# Nanobody mutations against a DUF2218 protein

The target is a DUF2218 domain-containing protein from Gammaproteobacteria, and its sequence may represent one domain of the protein. The site of interest is mostly helical, with adjoining strand and loop residues.

Target sequence: MYQAKSKVKAERAAKYVDMLSHHFSRKVTVEKSEACSQVQFPMGLCHMSAVDGALVFRCEADSNDALQAVQSIIDRHIPLLKHIKDTKLDWTLETL

Starting nanobody (VHH): EVQLVESGGGLVQAGGSLRLSCVASGITISKNVLAWYRQPPGNERDWVATIIGGLKSYADSVKGRFTVSRDNAKNTLYLQMNSLEPEDTATYYCWDFDGNIWGQGTLVTVSS

In silico complex, binder last:
């Protein structure tokens, strides 16, 4: 199991979780709660959450190739988020 | 009209090779997230491979045997399938994640 995490400051983090969850739910299974969401991509999972004015992503996959694919999907969707549209996410790998 | 059209399926003996094509029209796929799926007879549709830019990823069951690629000039996604096994028998679909568009599928039958 491979994991990667990214955290970015966003005043509208909860709204961004909602926006991304809605967008992805048109394409894949999304399990959403109050300010947290789990998106089930074909090659892995992404947990999205809003914590203390920050947008947090945690990607999981069974291989490094699959993990990078999930990360790339998230990276490509940041431009949908108006106030952080130009942000390049910094990913930290988490060994399990 | 936006369409993905798969081709290249057919009957092949175990150990053989096939190359599937997925031609896109009405959209430019050069930067899109593209994937191959397959649906074995009587089963659910399973992920096979994904390409994002230059990054390629594969299901464990096909890694080392299948290669996904894209020709941006021809607006076409490919799946090179080598060392085919009877378990690879399925209808193969291409999928454009960004547009949420599926092709109609191409049948691959691998006989022993």
């Amino acid at each position: 199991m491979y994991q990667a995490k990214s955290k970015v400051k966003a005043e509208r983090a909860a709204k961004y979780v909602d926006m991304l969850s809605h967008h992805f739910s048109r394409k894949v299974t999304v399990e959403k709660s109050e300010a947290c969401s789990q998106v089930q991509f074909p090659m892995g999972l992404c947990h999205m959450s809003a914590v203390d004015g920050a947008l947090v992503f945690r990607c999981e996959a069974d291989s490094n190739d699959a993990l990078q694919a999930v990360q790339s999907i998230i990276d490509r969707h940041i431009p949908l988020l108006k106030h952080i549209k130009d942000t390049k996410l910094d990913w930290t790998l988490e060994t399990l | 009209e936006v369409q993905l059209v798969e081709s290249g399926g057919g009957l092949v003996q175990a150990g053989g090779s096939l190359r599937l094509s997925c031609v896109a029209s009405g959209i430019t796929i050069s930067k899109n997230v593209l994937a191959w799926y397959r649906q074995p007879p009587g089963n659910e549709r399973d992920w096979v491979a994904t390409i994002i830019g230059g990054l390629k990823s594969y299901a464990d069951s096909v890694k080392g045997r299948f290669t996904v690629s894209r020709d941006n000039a021809k607006n076409t996604l490919y799946l090179q399938m080598n060392s085919l096994e009877p378990e690879d028998t399925a209808t193969y679909y291409c999928w454009d994640f960004d547009g949420n568009i599926w092709g109609q599928g191409t049948l691959v039958t691998v006989s022993s």

On the target, the site spans His23 to Val28, Phe41 to Met43, and Gln68 to His77. Numbering is sequential along each chain and follows no antibody scheme. All structures and binding effects here come from computation, not measurement.

Each trial mutates the template, meaning the best design so far. Mutated residues always belong to the binder. The first template is the starting nanobody, which has no reliably modelled position on the target.

## Trial 1: Val33 to Gln and Asn100 to Pro

Against the target, this variant is predicted to perform worse than the template. CDR1 gains a polar side chain and CDR3 a rigid proline, but neither design docks convincingly, so contacts cannot explain the difference.

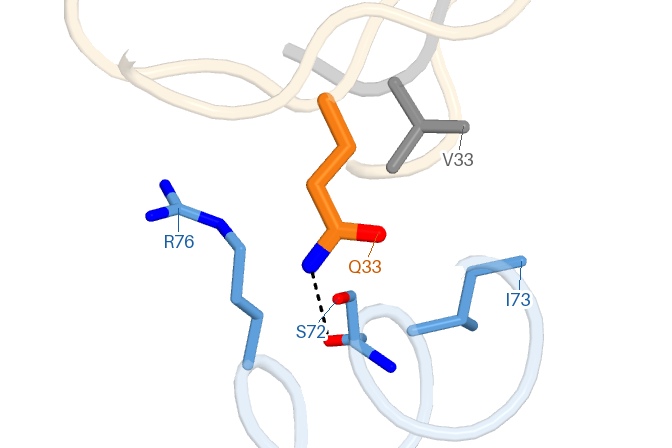
Val33 to Gln near target Ser72, Ile73 and Arg76, with the old side chain gray, the new one orange and target residues blue. Here and below, any dashes link polar atoms that lie close in one sampled model; the text follows the consensus of the predictions, so the two can differ.

## Trial 2: Asp98 to Asn

The takeaway for this mutation is that predicted binding deteriorates. It removes a negative charge from CDR3 while keeping the side chain's size. The binder's placement remains uncertain.

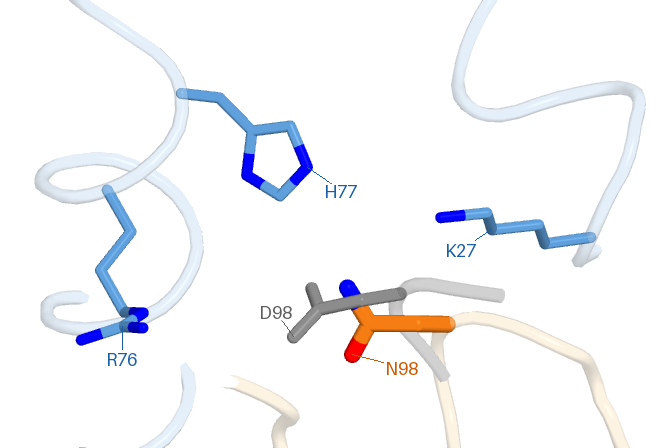
Asp98 to Asn, with target Lys27, Arg76 and His77.

## Trial 3: Lys31 to Asp and Thr50 to Arg

This pair tends to worsen modelled binding. It reverses a charge in CDR1 and adds a long, positive side chain to CDR2, with no dependable interface to interpret.

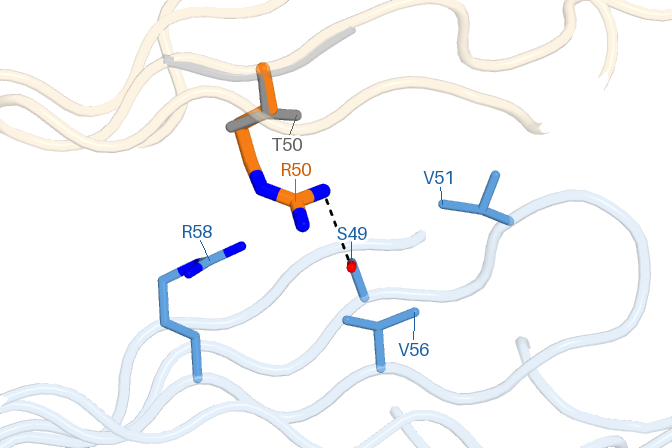
Thr50 to Arg, with the old binder laid onto the new pose near target Ser49, Val51, Val56 and Arg58.

## Trial 4: Lys31 to Arg and Leu55 to Phe

In this variant, the predicted bond with the target is weaker than in the template. Position 31 stays positive and CDR2 position 55 becomes aromatic, but the complex stays ill defined.

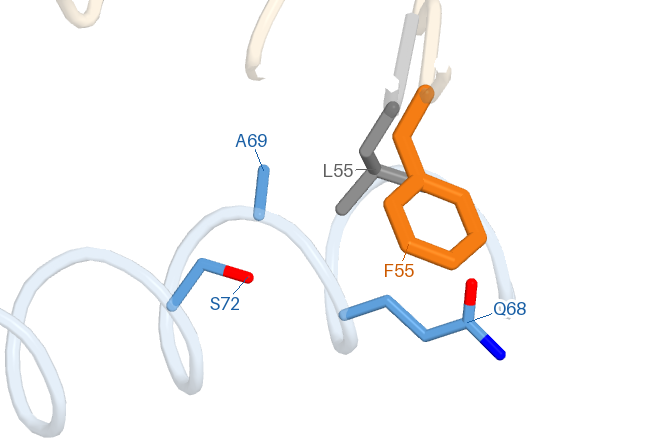
Leu55 to Phe, with target Gln68, Ala69 and Ser72.

## Trial 5: Ile52 to Asn and Asn100 to Glu

Relative to the template, these mutations lower the computed affinity. CDR2 loses a hydrophobic side chain and CDR3 gains an acid. Without a trustworthy pose, the cause is unclear.

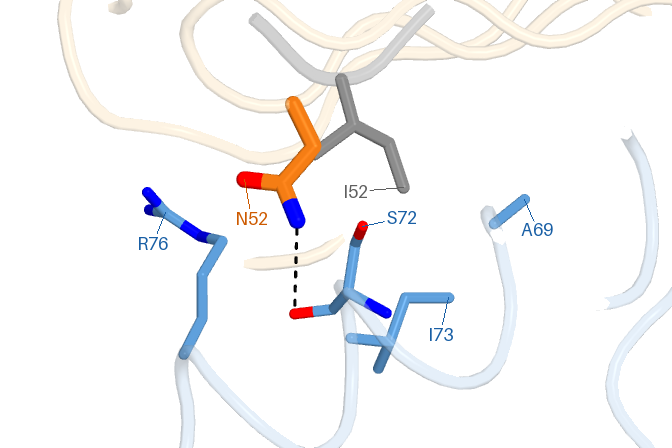
Ile52 to Asn, with target Ala69, Ser72, Ile73 and Arg76.

## Trial 6: Trp95 to Tyr

Against the template, this variant loses on predicted affinity. The aromatic at the base of CDR3 becomes smaller, and again no credible binding arrangement emerges.

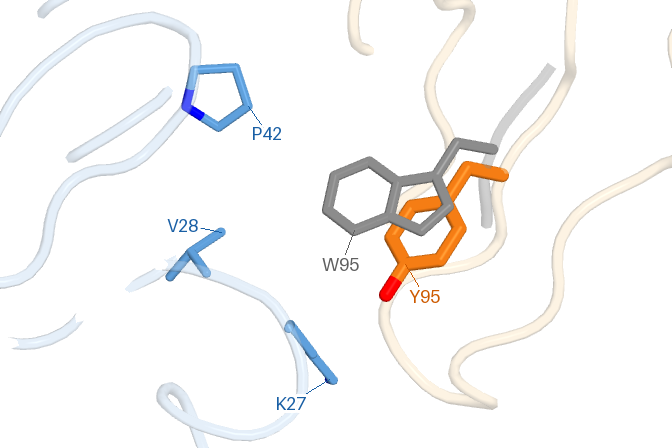
Trp95 to Tyr, with target Lys27, Val28 and Pro42.

## Trial 7: Lys31 to Asn and Val33 to Ile

This variant is predicted to perform better than the template. The previously unplaced binder now has a defined pose. In CDR1, the backbone of Asn31 hydrogen-bonds to target Arg76, while Ile33 rests against target Ile73 and Arg76.

Isoleucine's extra carbon may help it reach this nonpolar surface, and removing lysine may ease repulsion from the arginine, but the trial does not separate these effects. Both mutations enter the template.

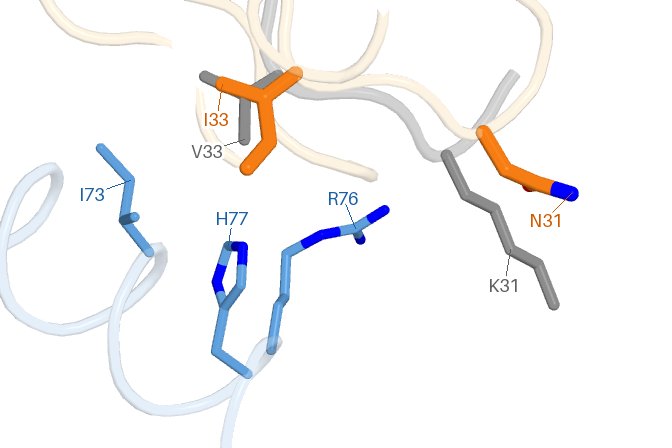
Val33 to Ile and Lys31 to Asn, with target Ile73, Arg76 and His77.

## Trial 8: Thr28 to Ile and Asn31 to Lys

The takeaway here is that predicted binding holds steady. CDR1 position 28 makes no lasting target contact with either side chain, and Lys31 keeps the backbone hydrogen bond to target Arg76.

Since restoring lysine is tolerated, Ile33 seems the likelier source of the earlier gain, though the accompanying mutation leaves some doubt. The template is unchanged.

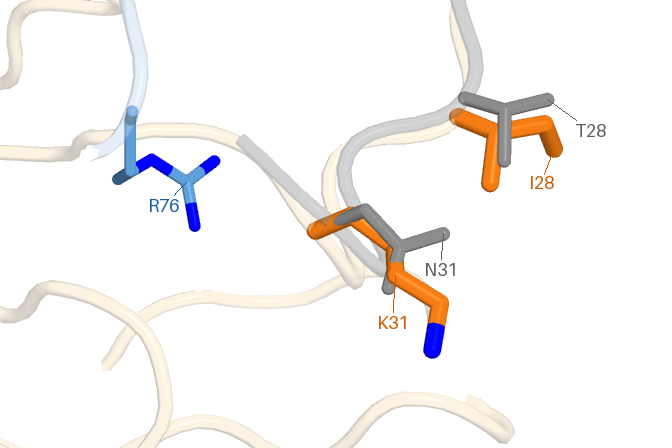
Asn31 to Lys and Thr28 to Ile, with target Arg76.

## Trial 9: Asn31 to Asp and Ile52 to Leu

This pair tends to leave modelled binding alone. Asp31 preserves the bond to target Arg76, as expected of a backbone interaction. Leu52 covers target Ala69, Ser72 and Arg76 just as isoleucine does.

Elsewhere, binder Trp47 loses contact with target Ala66, and binder Ser57 loses its packing and hydrogen bond with target Asp65, at no evident net cost. Neither mutation is kept.

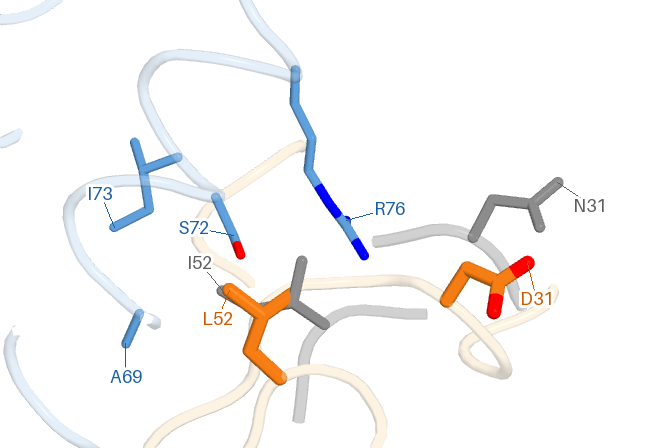
Ile52 to Leu and Asn31 to Asp, with target Ala69, Ser72, Ile73 and Arg76.

## Trial 10: Asp98 to His

In this variant, the predicted bond with the target is weaker than in the template. The backbone of Asp98 hydrogen-bonds to target Lys27, whereas histidine leaves the pose uncertain. Asparagine also fares poorly here, so the negative charge may suit this basic region or help shape CDR3.

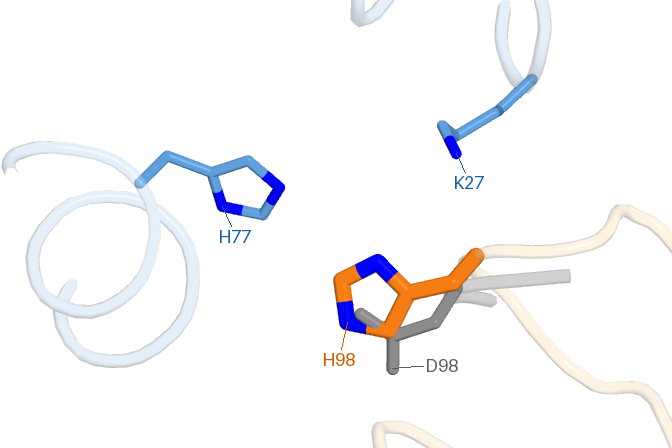
Asp98 to His, with target Lys27 and His77.

## Trial 11: Ile52 to Asn and Lys56 to Leu

These mutations neither raise nor lower the computed affinity appreciably. Asn52 trades packing on target Ala69, Ser72 and Arg76 for hydrogen bonds to Ser72, including its backbone. CDR2 position 56 only grazes target Asp65 before and after, while the backbone of binder Tyr58 gains a hydrogen bond to that residue.

The polar contacts may offset the lost packing. The template stays as it is.

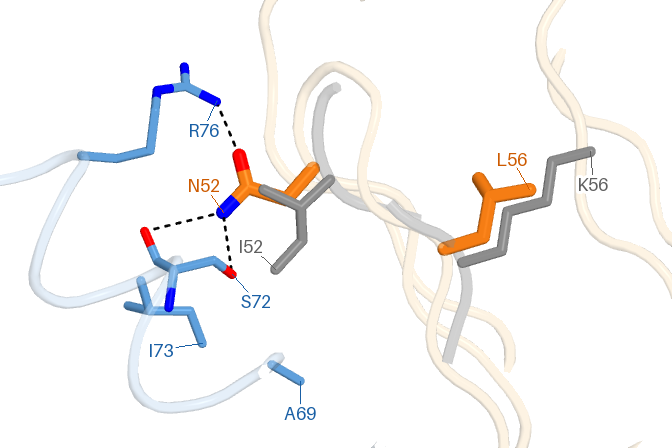
Ile52 to Asn and Lys56 to Leu, with target Ala69, Ser72, Ile73 and Arg76.

## Trial 12: Leu55 to Lys and Phe97 to Trp

This variant loses to the template on predicted affinity. In the template, Leu55 lies against target Gln68. CDR3's Phe97 nestles among target Phe24, Lys27, Phe41, Ile73 and His77, with a backbone hydrogen bond to Lys27.

The variant has no reliable pose. Tryptophan may be too large for that pocket, though the new lysine could also be responsible.

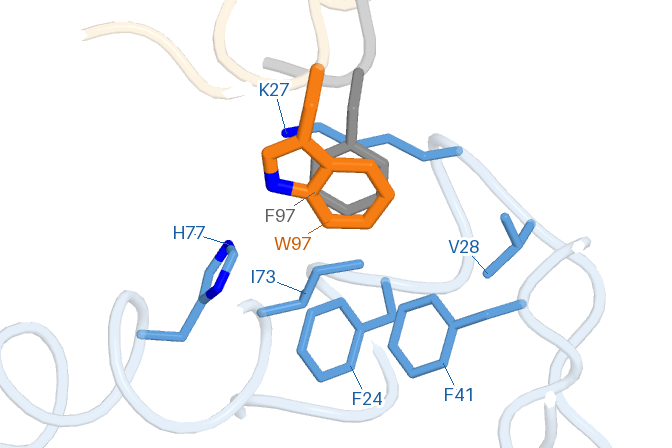
Phe97 to Trp, with target Phe24, Lys27, Val28, Phe41, Ile73 and His77.

## Trial 13: Gly53 to Ala

Against the target, this variant is predicted to perform worse than the template. Gly53 has no persistent target contact, yet adding a methyl group unsettles the modelled complex. Lost contacts do not explain this; CDR2 may need a backbone conformation that glycine adopts most easily.

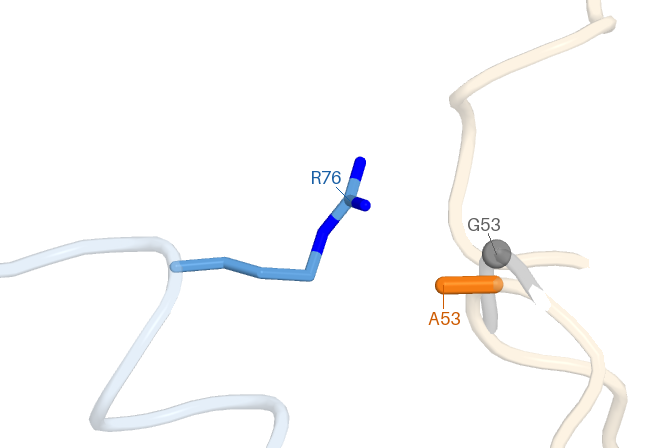
Gly53 to Ala, with target Arg76.

## Trial 14: Asn32 to Asp and Asn100 to Ser

The takeaway for this pair is that predicted binding holds steady. CDR1 position 32 only brushes target Arg76 in either form. Asn100 hydrogen-bonds to the backbone of target Arg26 and packs against Lys27, while the shorter serine scarcely reaches them.

Binder Tyr58 gains a backbone hydrogen bond to target Asp65, and binder Trp95 meets target Val28, while binder Leu55 leaves target Gln68. These shifts may balance out. Neither mutation carries forward.

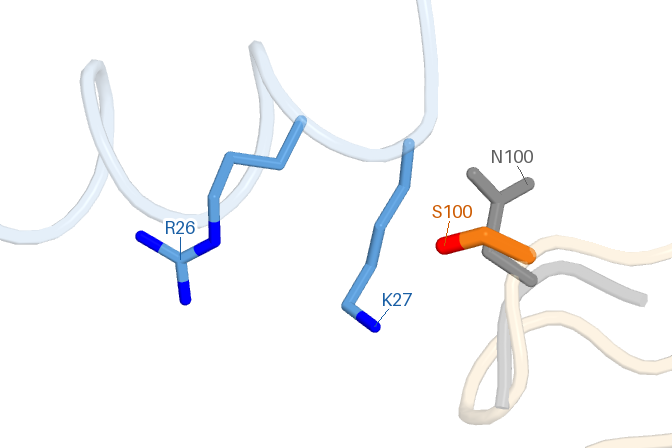
Asn100 to Ser, with target Arg26 and Lys27.

## Trial 15: Ile52 to Val and Phe97 to Tyr

This pair tends to improve modelled binding. The smaller Val52 packs against target Ile73 in place of Ala69, Ser72 and Arg76. Tyr97 keeps the backbone bond to target Lys27 and the packing on Lys27 and His77, and adds a hydrogen bond to His77. It gives up phenylalanine's contacts with target Phe24, Phe41 and Ile73, and binder Asn100 stops packing on target Lys27.

Either a closer fit at position 52 or the new polar contact could account for the gain. Both mutations join the template.

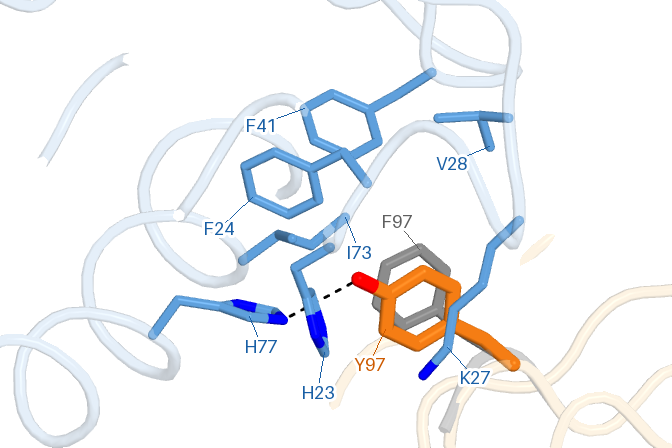
Phe97 to Tyr, with target His23, Phe24, Lys27, Val28, Phe41, Ile73 and His77.

## Trial 16: Gly53 to Ser and Trp95 to Ile

In this variant, the predicted bond with the target is far weaker than in the template. Gly53 only skims target Arg76, and Trp95 lightly touches target Lys27 and Val28, yet replacing both leaves no dependable pose.

Such light contacts hardly explain the loss. Each position has also fared poorly when mutated alone, suggesting that these residues support the shapes of their loops.

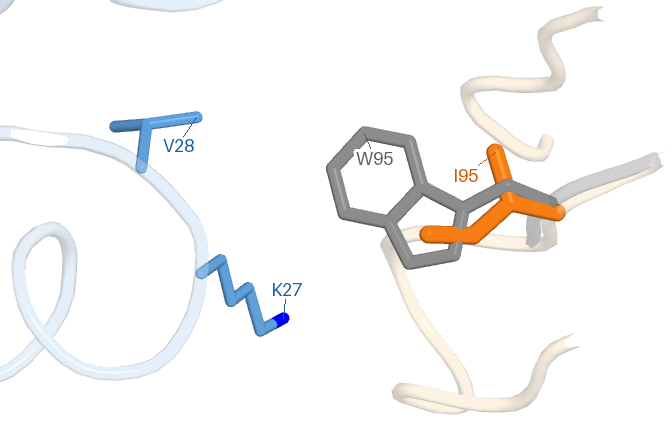
Trp95 to Ile, with the variant laid onto the earlier design's pose near target Lys27 and Val28.

## Trial 17: Thr28 to Asp and Tyr97 to Phe

Relative to the template, the computed affinity is essentially unchanged. Position 28 still makes no steady contact. Phe97 loses tyrosine's hydrogen bonds to target Lys27 and His77 but regains packing on Phe24, Phe41 and Ile73, and binder Asn100 again leans on target Lys27.

The two rings appear roughly interchangeable, which hints that Val52 contributes to the gain in trial 15. The template keeps Thr28 and Tyr97.

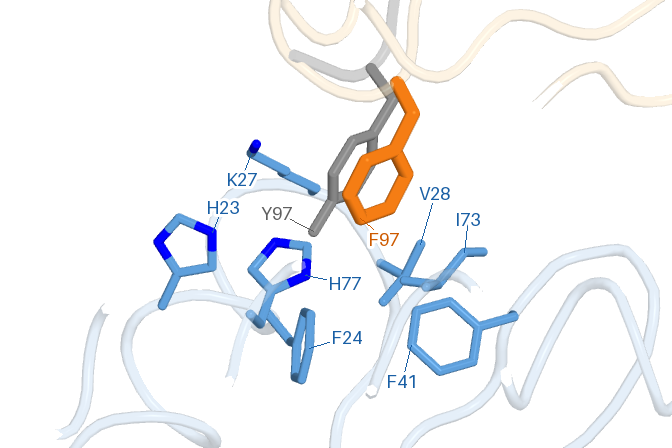
Tyr97 to Phe, with target His23, Phe24, Lys27, Val28, Phe41, Ile73 and His77.

## Trial 18: Thr50 to Trp

Against the template, this variant wins on predicted affinity by a wide margin. Thr50 in CDR2 reaches only target Met43, whereas tryptophan spreads across Val28, Phe41, Pro42, Met43 and Ile73.

The broad indole ring probably buries a hydrophobic patch that threonine leaves largely uncovered. As the only mutation, Trp50 earns the credit and enters the template.

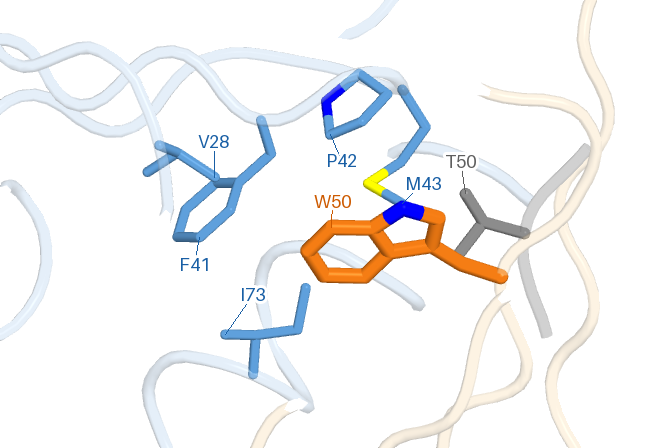
Thr50 to Trp, with target Val28, Phe41, Pro42, Met43 and Ile73.

## Trial 19: Val52 to Arg and Tyr97 to His

This variant is predicted to perform far worse than the template. With Trp50 present, Val52 packs against target Ser72, Ile73 and Arg76, while Tyr97 packs on and hydrogen-bonds to target Lys27 and His77. The variant cannot be placed reliably.

Arginine may crowd the helix and repel target Arg76, and histidine may fill the aromatic pocket poorly. Their effects cannot be separated.

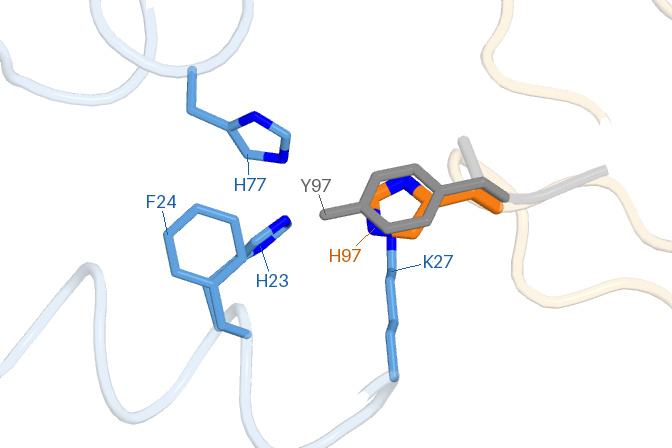
Tyr97 to His, with the variant laid onto the earlier design's pose near target His23, Phe24, Lys27 and His77.

## The resulting design

The best design overall comes from trial 18 and carries Asn31, Ile33, Trp50, Val52 and Tyr97. It has a confidently modelled interface and is predicted to bind far better than the starting nanobody.

Final sequence: EVQLVESGGGLVQAGGSLRLSCVASGITISNNILAWYRQPPGNERDWVAWIVGGLKSYADSVKGRFTVSRDNAKNTLYLQMNSLEPEDTATYYCWDYDGNIWGQGTLVTVSS

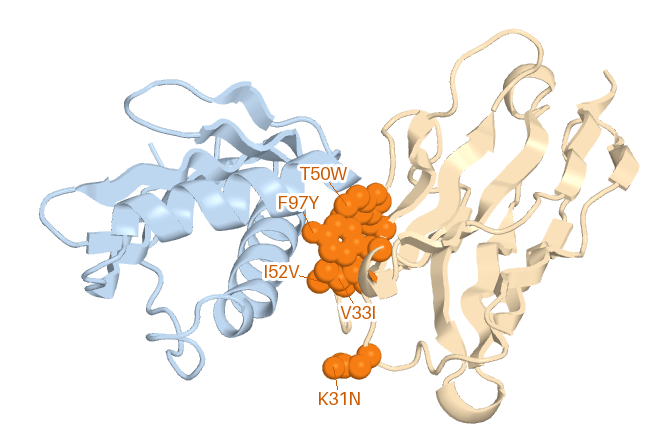
The whole final complex, with the target pale blue, the binder pale orange and side chains that differ from the start as orange spheres.

## What this target wants from a binder

The predictions most clearly favor a large aromatic, tryptophan, at binder position 50, covering the target's hydrophobic patch around Phe41 and Met43. They also favor isoleucine at 33 and a compact residue such as valine at 52, against target Ile73 and Arg76. Position 97 suits tyrosine or phenylalanine beside target Lys27 and His77.

Binder position 31 bonds to target Arg76 through its backbone and appears to tolerate varied side chains. Supporting contacts come from framework Trp47 on target Pro42 and Met43, binder Ser57 on target Met43, binder Leu55 on target Gln68, and binder Trp95 and Asn100 on target Lys27.

The predictions argue against replacing binder Gly53, Trp95 or Asp98. They also caution against arginine at 50 or 52, lysine at 55, and tryptophan or histidine at 97, although each of these appears only alongside another mutation.